This site poses a mixed chemical problem: a cluster of arginines surrounds a short loop bearing a leucine, so a binder must deal with positive charge and a hydrophobic side chain in close quarters. The target is a MerR-family DNA-binding transcriptional regulator from Pseudomonadota, possibly just one domain of it. All structures and changes in binding described here are computed, and none has been checked by measurement.

Target sequence: MKLLDIGEITERSGVKPSTLRYYEEVGLIQSVTRHGLRRQYEPQILTKLALITLAKAGGFSLNEIAGMFSEQGQLQIPRDQIRERADQIDEQIKELTALRNVLHHVADCPAPSHLECPSFQRMLKTTGKRQQTKRNRRPNSQRFPIVLQAE

Starting design, a helical minibinder of 93 residues: SPDQERIFRRLWRLFRAFLRELARRFGITITEADFDRFRALFRALYFGEISESELVRGLARVNPELRRYRRDIFAFLDVLEELDREFEEELAQ

Predicted starting complex, target first:
Amino acid sequence: MKLLDIGEITERSGVKPSTLRYYEEVGLIQSVTRHGLRRQYEPQILTKLALITLAKAGGFSLNEIAGMFSEQGQLQIPRDQIRERADQIDEQIKELTALRNVLHHVADCPAPSHLECPSFQRMLKTTGKRQQTKRNRRPNSQRFPIVLQAE
Amino acid sequence: SPDQERIFRRLWRLFRAFLRELARRFGITITEADFDRFRALFRALYFGEISESELVRGLARVNPELRRYRRDIFAFLDVLEELDREFEEELAQ
Repeated sequence: MKLLDIGEITERSGVKPSTLRYYEEVGLIQSVTRHGLRRQYEPQILTKLALITLAKAGGFSLNEIAGMFSEQGQLQIPRDQIRERADQIDEQIKELTALRNVLHHVADCPAPSHLECPSFQRMLKTTGKRQQTKRNRRPNSQRFPIVLQAE
Repeated sequence: SPDQERIFRRLWRLFRAFLRELARRFGITITEADFDRFRALFRALYFGEISESELVRGLARVNPELRRYRRDIFAFLDVLEELDREFEEELAQ
């Protein structure tokens, strides 16, 4: 089976070499050998990179993504975790929809009533509470620490 | 192979030049004995005897001032990896 080098992987997957190095450092991917300095990978890496890219788009951290793969590289779908992420996205959609509706109202409101508009004042109070709630609900460092060193 | 040795020497010259510039810019003292040890580590990397992580750790063991620049060294290894591909393509014409 023909191995792929970094140049071929970047061309076919769109993933930059620096990102591939980071994925290897955190244990998501592994080269099988090197020819000189050129890291060589099995062709199956393209599917794995596509899965990683998809999971990142879904809002999963690299640590969570690493947990979706066995030590042998087999994908193990965490159905409950994916369902939970979808529920969180649904909540974000509701919050953004409410914000969009307020912005439409403010934009359509005849001047000069901006600051005295009850909907605008309510938006100011709600925006403060939403930002505080988001900070408390999902701290960036709450997931299990990655064992690998910081760059 | 003779072609691999030629490419290794080109890549080593570039890596050495990078380390010299790093040392000049940041005031790091790198001795000629250090460079001899670095060359051995770089050769071991090129011929598949050690990993890039082992190379970078080895460089820092030889000269501890390089530990602060691990990220820069990895970034330059990525550049050399691309050049290795280009040098091999040159040989294939």

On the target, Ile6, Pro17 and Arg21 lie in helices, Arg34, Arg38 and Arg39 in strands, and Gly36 and Leu37 in the loop. Each step is compared with the incumbent, the best design up to that point.

## Step 1: Y46H

Binder Tyr46, in helix 2, rests against target Gly36 and Leu37. With Y46H, the binder is predicted to bind less tightly, and the starting design remains the incumbent. No reliable pose emerges, but the smaller, more polar histidine probably makes a poorer cover for the loop.

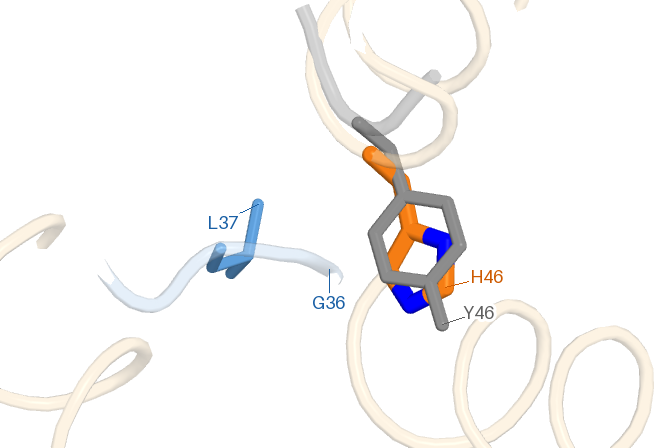
Y46H beside target Gly36 and Leu37, with the old side chain gray, the new one orange and target residues blue. Throughout, dashed lines are the polar contacts of just the one model drawn; some don't hold up in repeat predictions, and the text doesn't count them.

## Step 2: E86Q

Binder Glu86, in helix 4, has no lasting contact with the target. The predicted outcome of E86Q for engagement is essentially no change, and it is not kept. Glutamine also stays clear of the target, suggesting that this charge matters little.

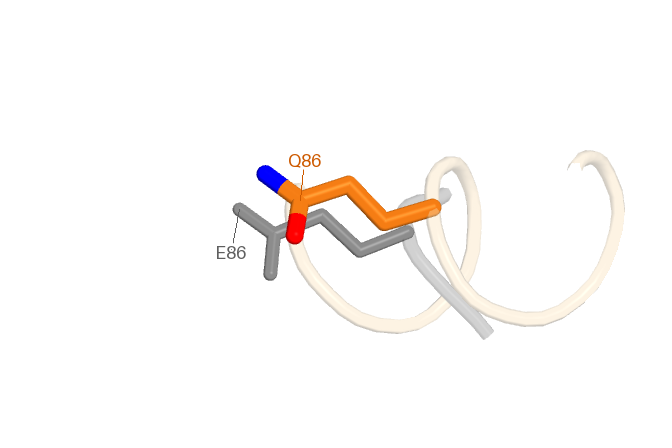
E86Q, with no target residue near enough to be drawn.

## Step 3: L11F

Binder Leu11, in helix 1, lies against target Leu37. Put simply, L11F is expected to make the binder stick less tightly, so it is dropped. The variant cannot be placed with confidence. Phenylalanine is still hydrophobic, so its bulk or shape is the likelier problem.

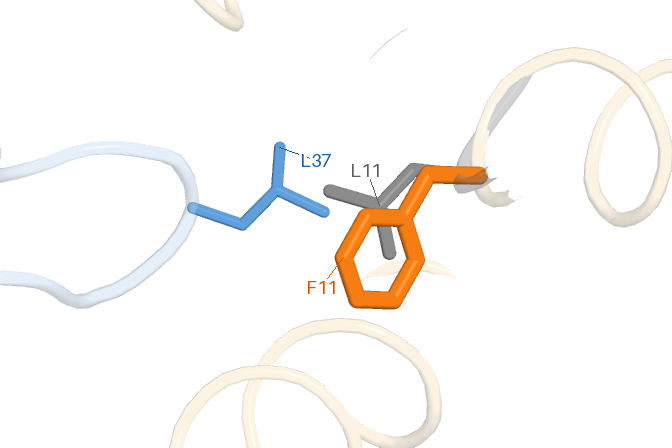
L11F next to target Leu37.

## Step 4: L11V

The same binder leucine, touching target Leu37, now becomes valine. With L11V, the modelled binder holds about as tightly as before, and the incumbent stands. Valine still reaches Leu37. The position seems to tolerate a smaller aliphatic side chain more readily than a large ring.

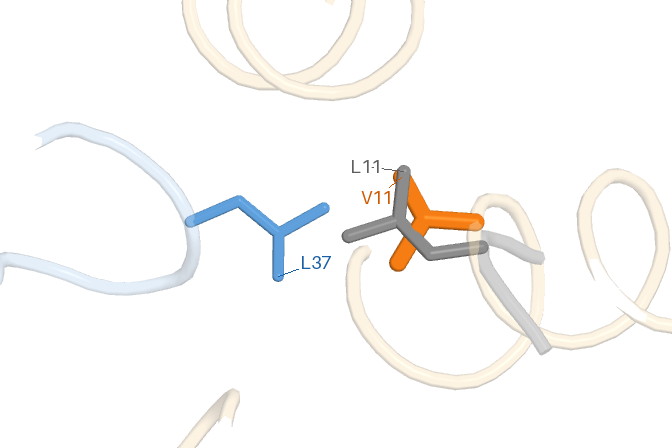
L11V next to target Leu37.

## Step 5: E88R

Binder Glu88, in helix 4, forms a salt bridge with target Arg38 and both touches and hydrogen-bonds to His35. The computed outcome of E88R is a loss of engagement, and it is discarded. There is no dependable pose, but reversing the charge presumably turns attraction to Arg38 into repulsion.

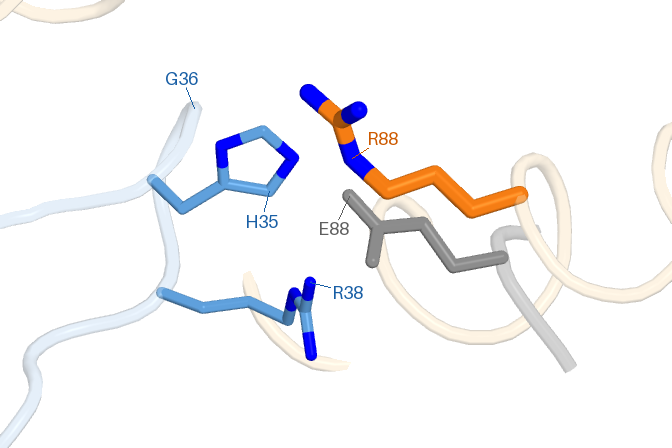
E88R with target His35, Gly36 and Arg38.

## Step 6: F74D

Binder Phe74, in helix 4, leans on target Arg21. Put simply, F74D makes the binder stick more tightly in the prediction, and this design becomes the incumbent.

Asp74 itself makes no steady contact. Elsewhere, binder Arg85 gains a salt bridge with target Glu11, and binder Glu52 loses its bridge with Arg21. Extra negative charge may suit this basic surface, but the contacts do not clearly explain the gain.

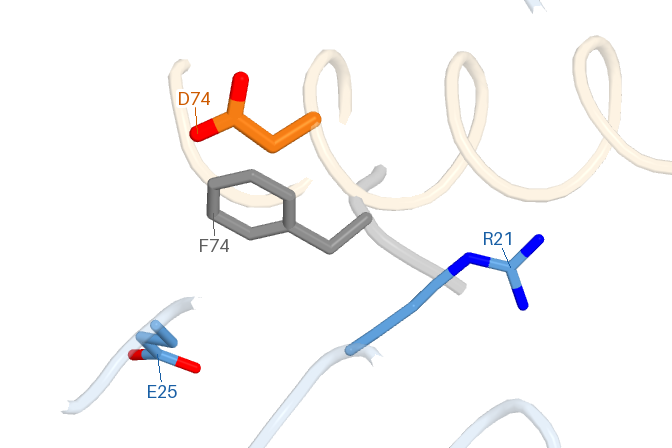
F74D near target Arg21 and Glu25.

## Step 7: E52W

In the incumbent, binder Glu52 on helix 3 pairs with target Arg34. With E52W, the binder is predicted to hold less tightly, and the replacement is set aside. No trustworthy pose is found. In this background, tryptophan apparently fails to make up for the salt bridge it removes.

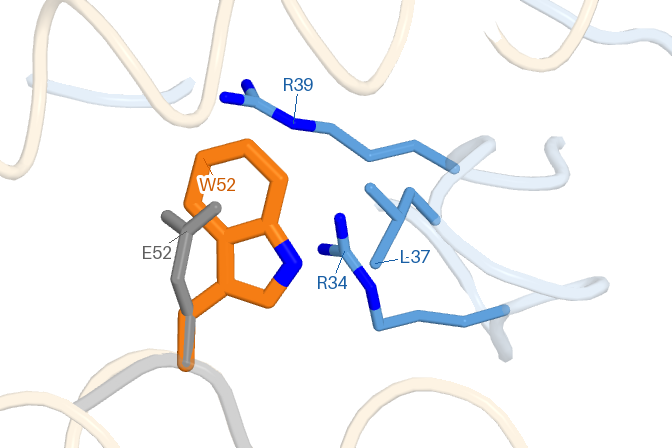
E52W laid onto the earlier design's pose, with target Arg34, Leu37 and Arg39.

## Step 8: L45I+E81Q+D84S

Binder Leu45, in helix 2, touches target Leu37. On helix 4, Glu81 forms salt bridges with target Arg21 and Arg39, hydrogen-bonds to the Arg39 backbone and lies against Leu37, Arg38 and Arg39. Its neighbour Asp84 hydrogen-bonds to the Leu37 backbone and touches Leu37 and Arg38.

The predicted outcome of L45I+E81Q+D84S is a large loss, and none is kept. The complex has no convincing pose. Removing acids from among the arginines is a plausible cause, though no single replacement can be blamed.

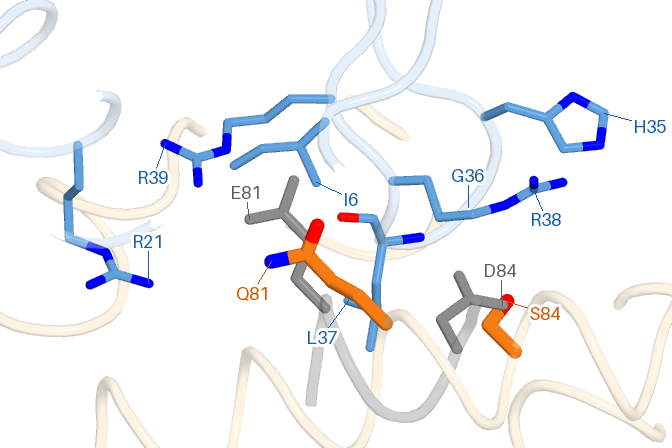
E81Q and D84S amid target Ile6, Arg21 and the stretch from His35 to Arg39.

## Step 9: L80K

Binder Leu80, in helix 4, also contacts target Leu37. Put simply, L80K is expected to make the binder stick far less tightly, and it is rejected. The pose becomes uncertain. Lysine would bring charge into a hydrophobic contact, and positive charge toward an already basic site, either of which could be costly.

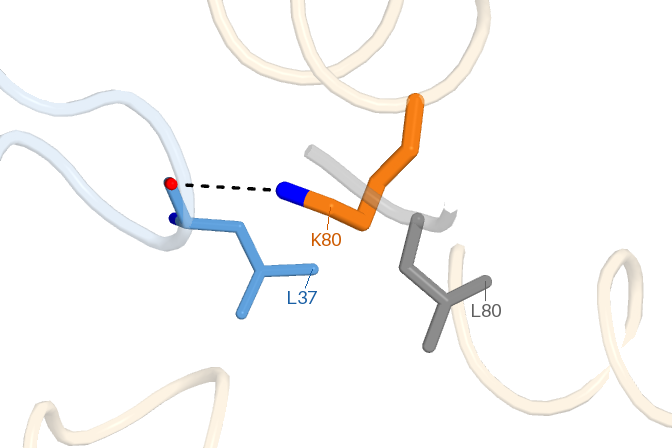
L80K next to target Leu37.

## Step 10: E82D

Binder Glu82, in helix 4, only grazes target Arg21. With E82D, the binder is computed to bind more tightly, giving a new incumbent. Asp82 forms a salt bridge with Arg21. Since the charge is unchanged, the shorter side chain probably just positions its carboxylate better.

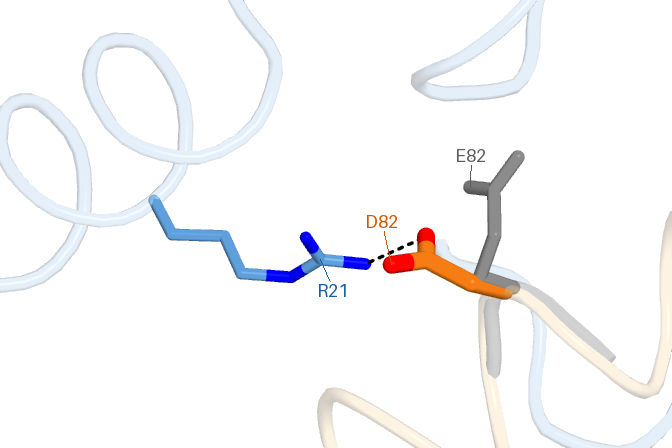
E82D beside target Arg21.

## Step 11: E81M

Binder Glu81 still bridges target Arg21 and Arg39, hydrogen-bonds to the Arg39 backbone and lies along Leu37 to Arg39. The modelled outcome of E81M is a large loss of engagement, so glutamate stays.

Methionine packs against target Ile6, Pro17, Leu37 and Arg38 but cannot make the polar links. Binder Asp78 loses its hold on Arg21 and Arg39, and Phe42 leaves Leu37. New salt bridges from binder Glu52 to Arg39 and Asp84 to Arg38 do not compensate. The carboxylate at 81 likely anchors the interface, which also fits step 8.

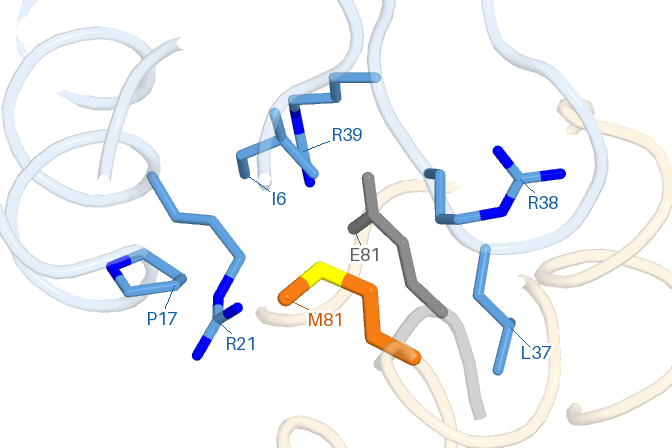
E81M among target Ile6, Pro17, Arg21, Leu37, Arg38 and Arg39.

## Step 12: R85M

Binder Arg85, in helix 4, forms salt bridges with target Asp5 and Glu11 and touches Gly7 and Arg38, whose positive charge lies close to its own. Put simply, R85M is predicted to make the binder stick more tightly, and it is carried forward.

Met85 settles against target Ile6, Pro17 and Arg38. Relief of repulsion, together with hydrophobic packing, seems to outweigh the lost salt bridges. The interface also shifts: binder Leu11, Phe42 and Leu45 leave Leu37, Leu45 meets Gly36, and Glu52 and Asp78 gain contacts with Arg34.

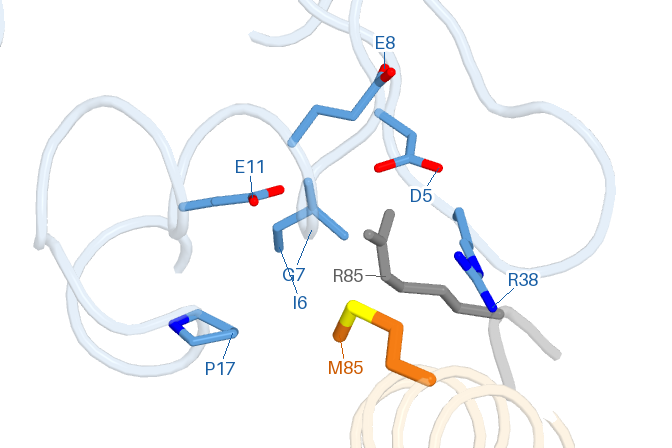
R85M with target Asp5, Ile6, Gly7, Glu8, Glu11, Pro17 and Arg38.

## Step 13: E88I

Binder Glu88 remains paired with target Arg38. With E88I, the binder is expected to bind less tightly, and the incumbent is retained. Isoleucine touches Arg38 without balancing its charge. Binder Leu11 and Leu45 return to Leu37 and Tyr46 gains a backbone hydrogen bond with Gly36, while Asp78 loses Arg34. Together with E88R, this suggests that position 88 needs its negative charge.

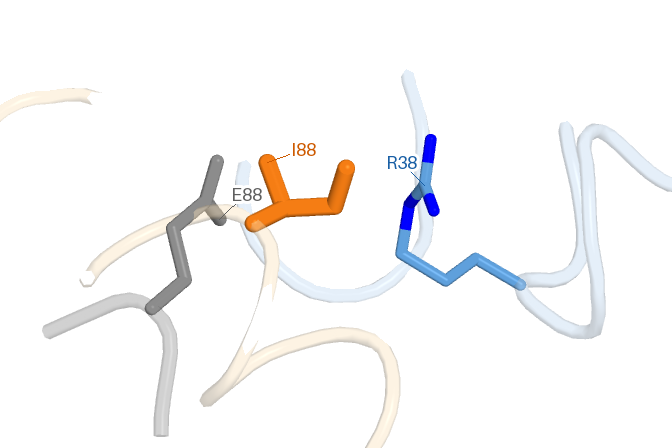
E88I beside target Arg38.

## Step 14: L45V+E52W+L55F

Binder Leu45 touches target Gly36, Glu52 lies against Arg34 and forms a salt bridge with it, and Leu55 in helix 3 has no stable target contact. The predicted outcome of L45V+E52W+L55F is improved engagement, and all three enter the incumbent.

Trp52 lies against target Arg34 and Leu37, Val45 just brushes Gly36, and Phe55 stays off the target. Binder Phe42 regains Leu37 and Asp78 trades Arg34 for Arg21, while Leu80 leaves Leu37 and Met85 leaves Pro17. E52W alone fared worse in step 7, so its accompanying replacements or the intervening changes may help accommodate the ring. The credit cannot be divided.

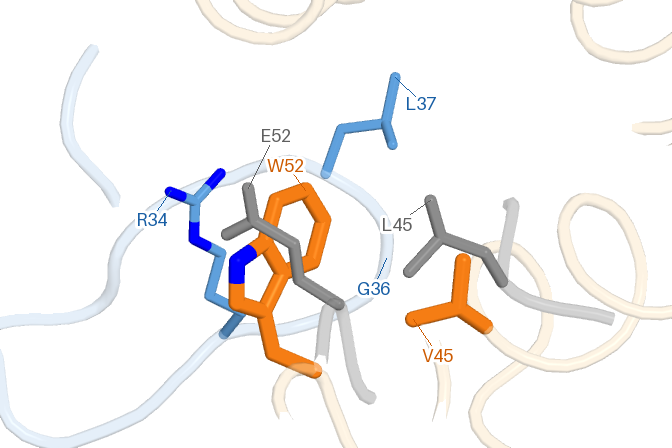
E52W and L45V with target Arg34, Gly36 and Leu37.

## Step 15: F42M

Binder Phe42, in helix 2, rests on target Leu37. Put simply, F42M leaves the modelled binder sticking about as before, and it is not adopted. Methionine scarcely reaches Leu37, so close packing from this position may be dispensable.

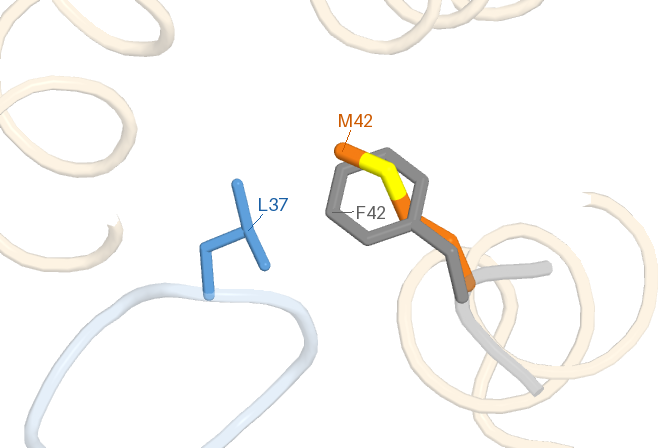
F42M next to target Leu37.

## What the target wants

The best design comes from step 14 and carries L45V+E52W+L55F+F74D+E82D+R85M. It is predicted to bind far better than the start, with a confidently modelled interface.

Final sequence: SPDQERIFRRLWRLFRAFLRELARRFGITITEADFDRFRALFRAVYFGEISWSEFVRGLARVNPELRRYRRDIDAFLDVLEDLDMEFEEELAQ

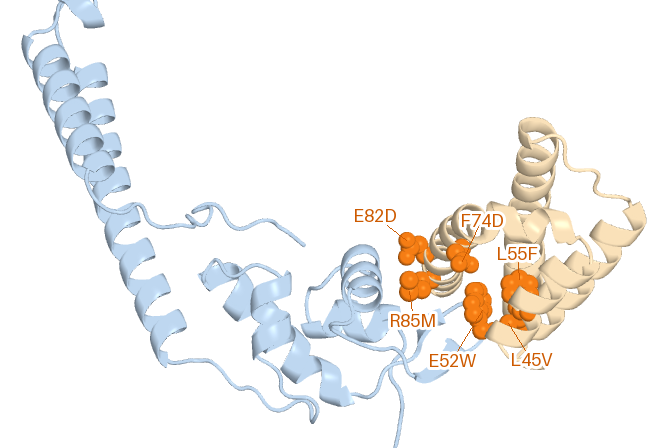
The final complex, with the target pale blue, the binder pale orange and side chains that differ from the start as orange spheres.

The predictions favor an acidic face on binder helix 4. Glu81 is central, pairing with target Arg21 and Arg39 and holding the Arg39 backbone. Asp78 meets the same arginines, the short Asp82 adds to Arg21, and Asp84 and Glu88 pair with Arg38. Aspartate is also preferred to phenylalanine at 74, for less clear reasons.

They also favor hydrophobic cover for target Leu37, supplied by binder Phe42, Tyr46 and Trp52, though tryptophan helps only as part of a combination. At 85, neutral methionine against target Ile6 and Arg38 does better than arginine. Valine at 11, methionine at 42 and glutamine at 86 are each tolerated where tried.

The predictions argue against removing the acid at binder position 81 or 88, placing positive charge at 80, 85 or 88, enlarging 11 to phenylalanine, or reducing 46 to histidine.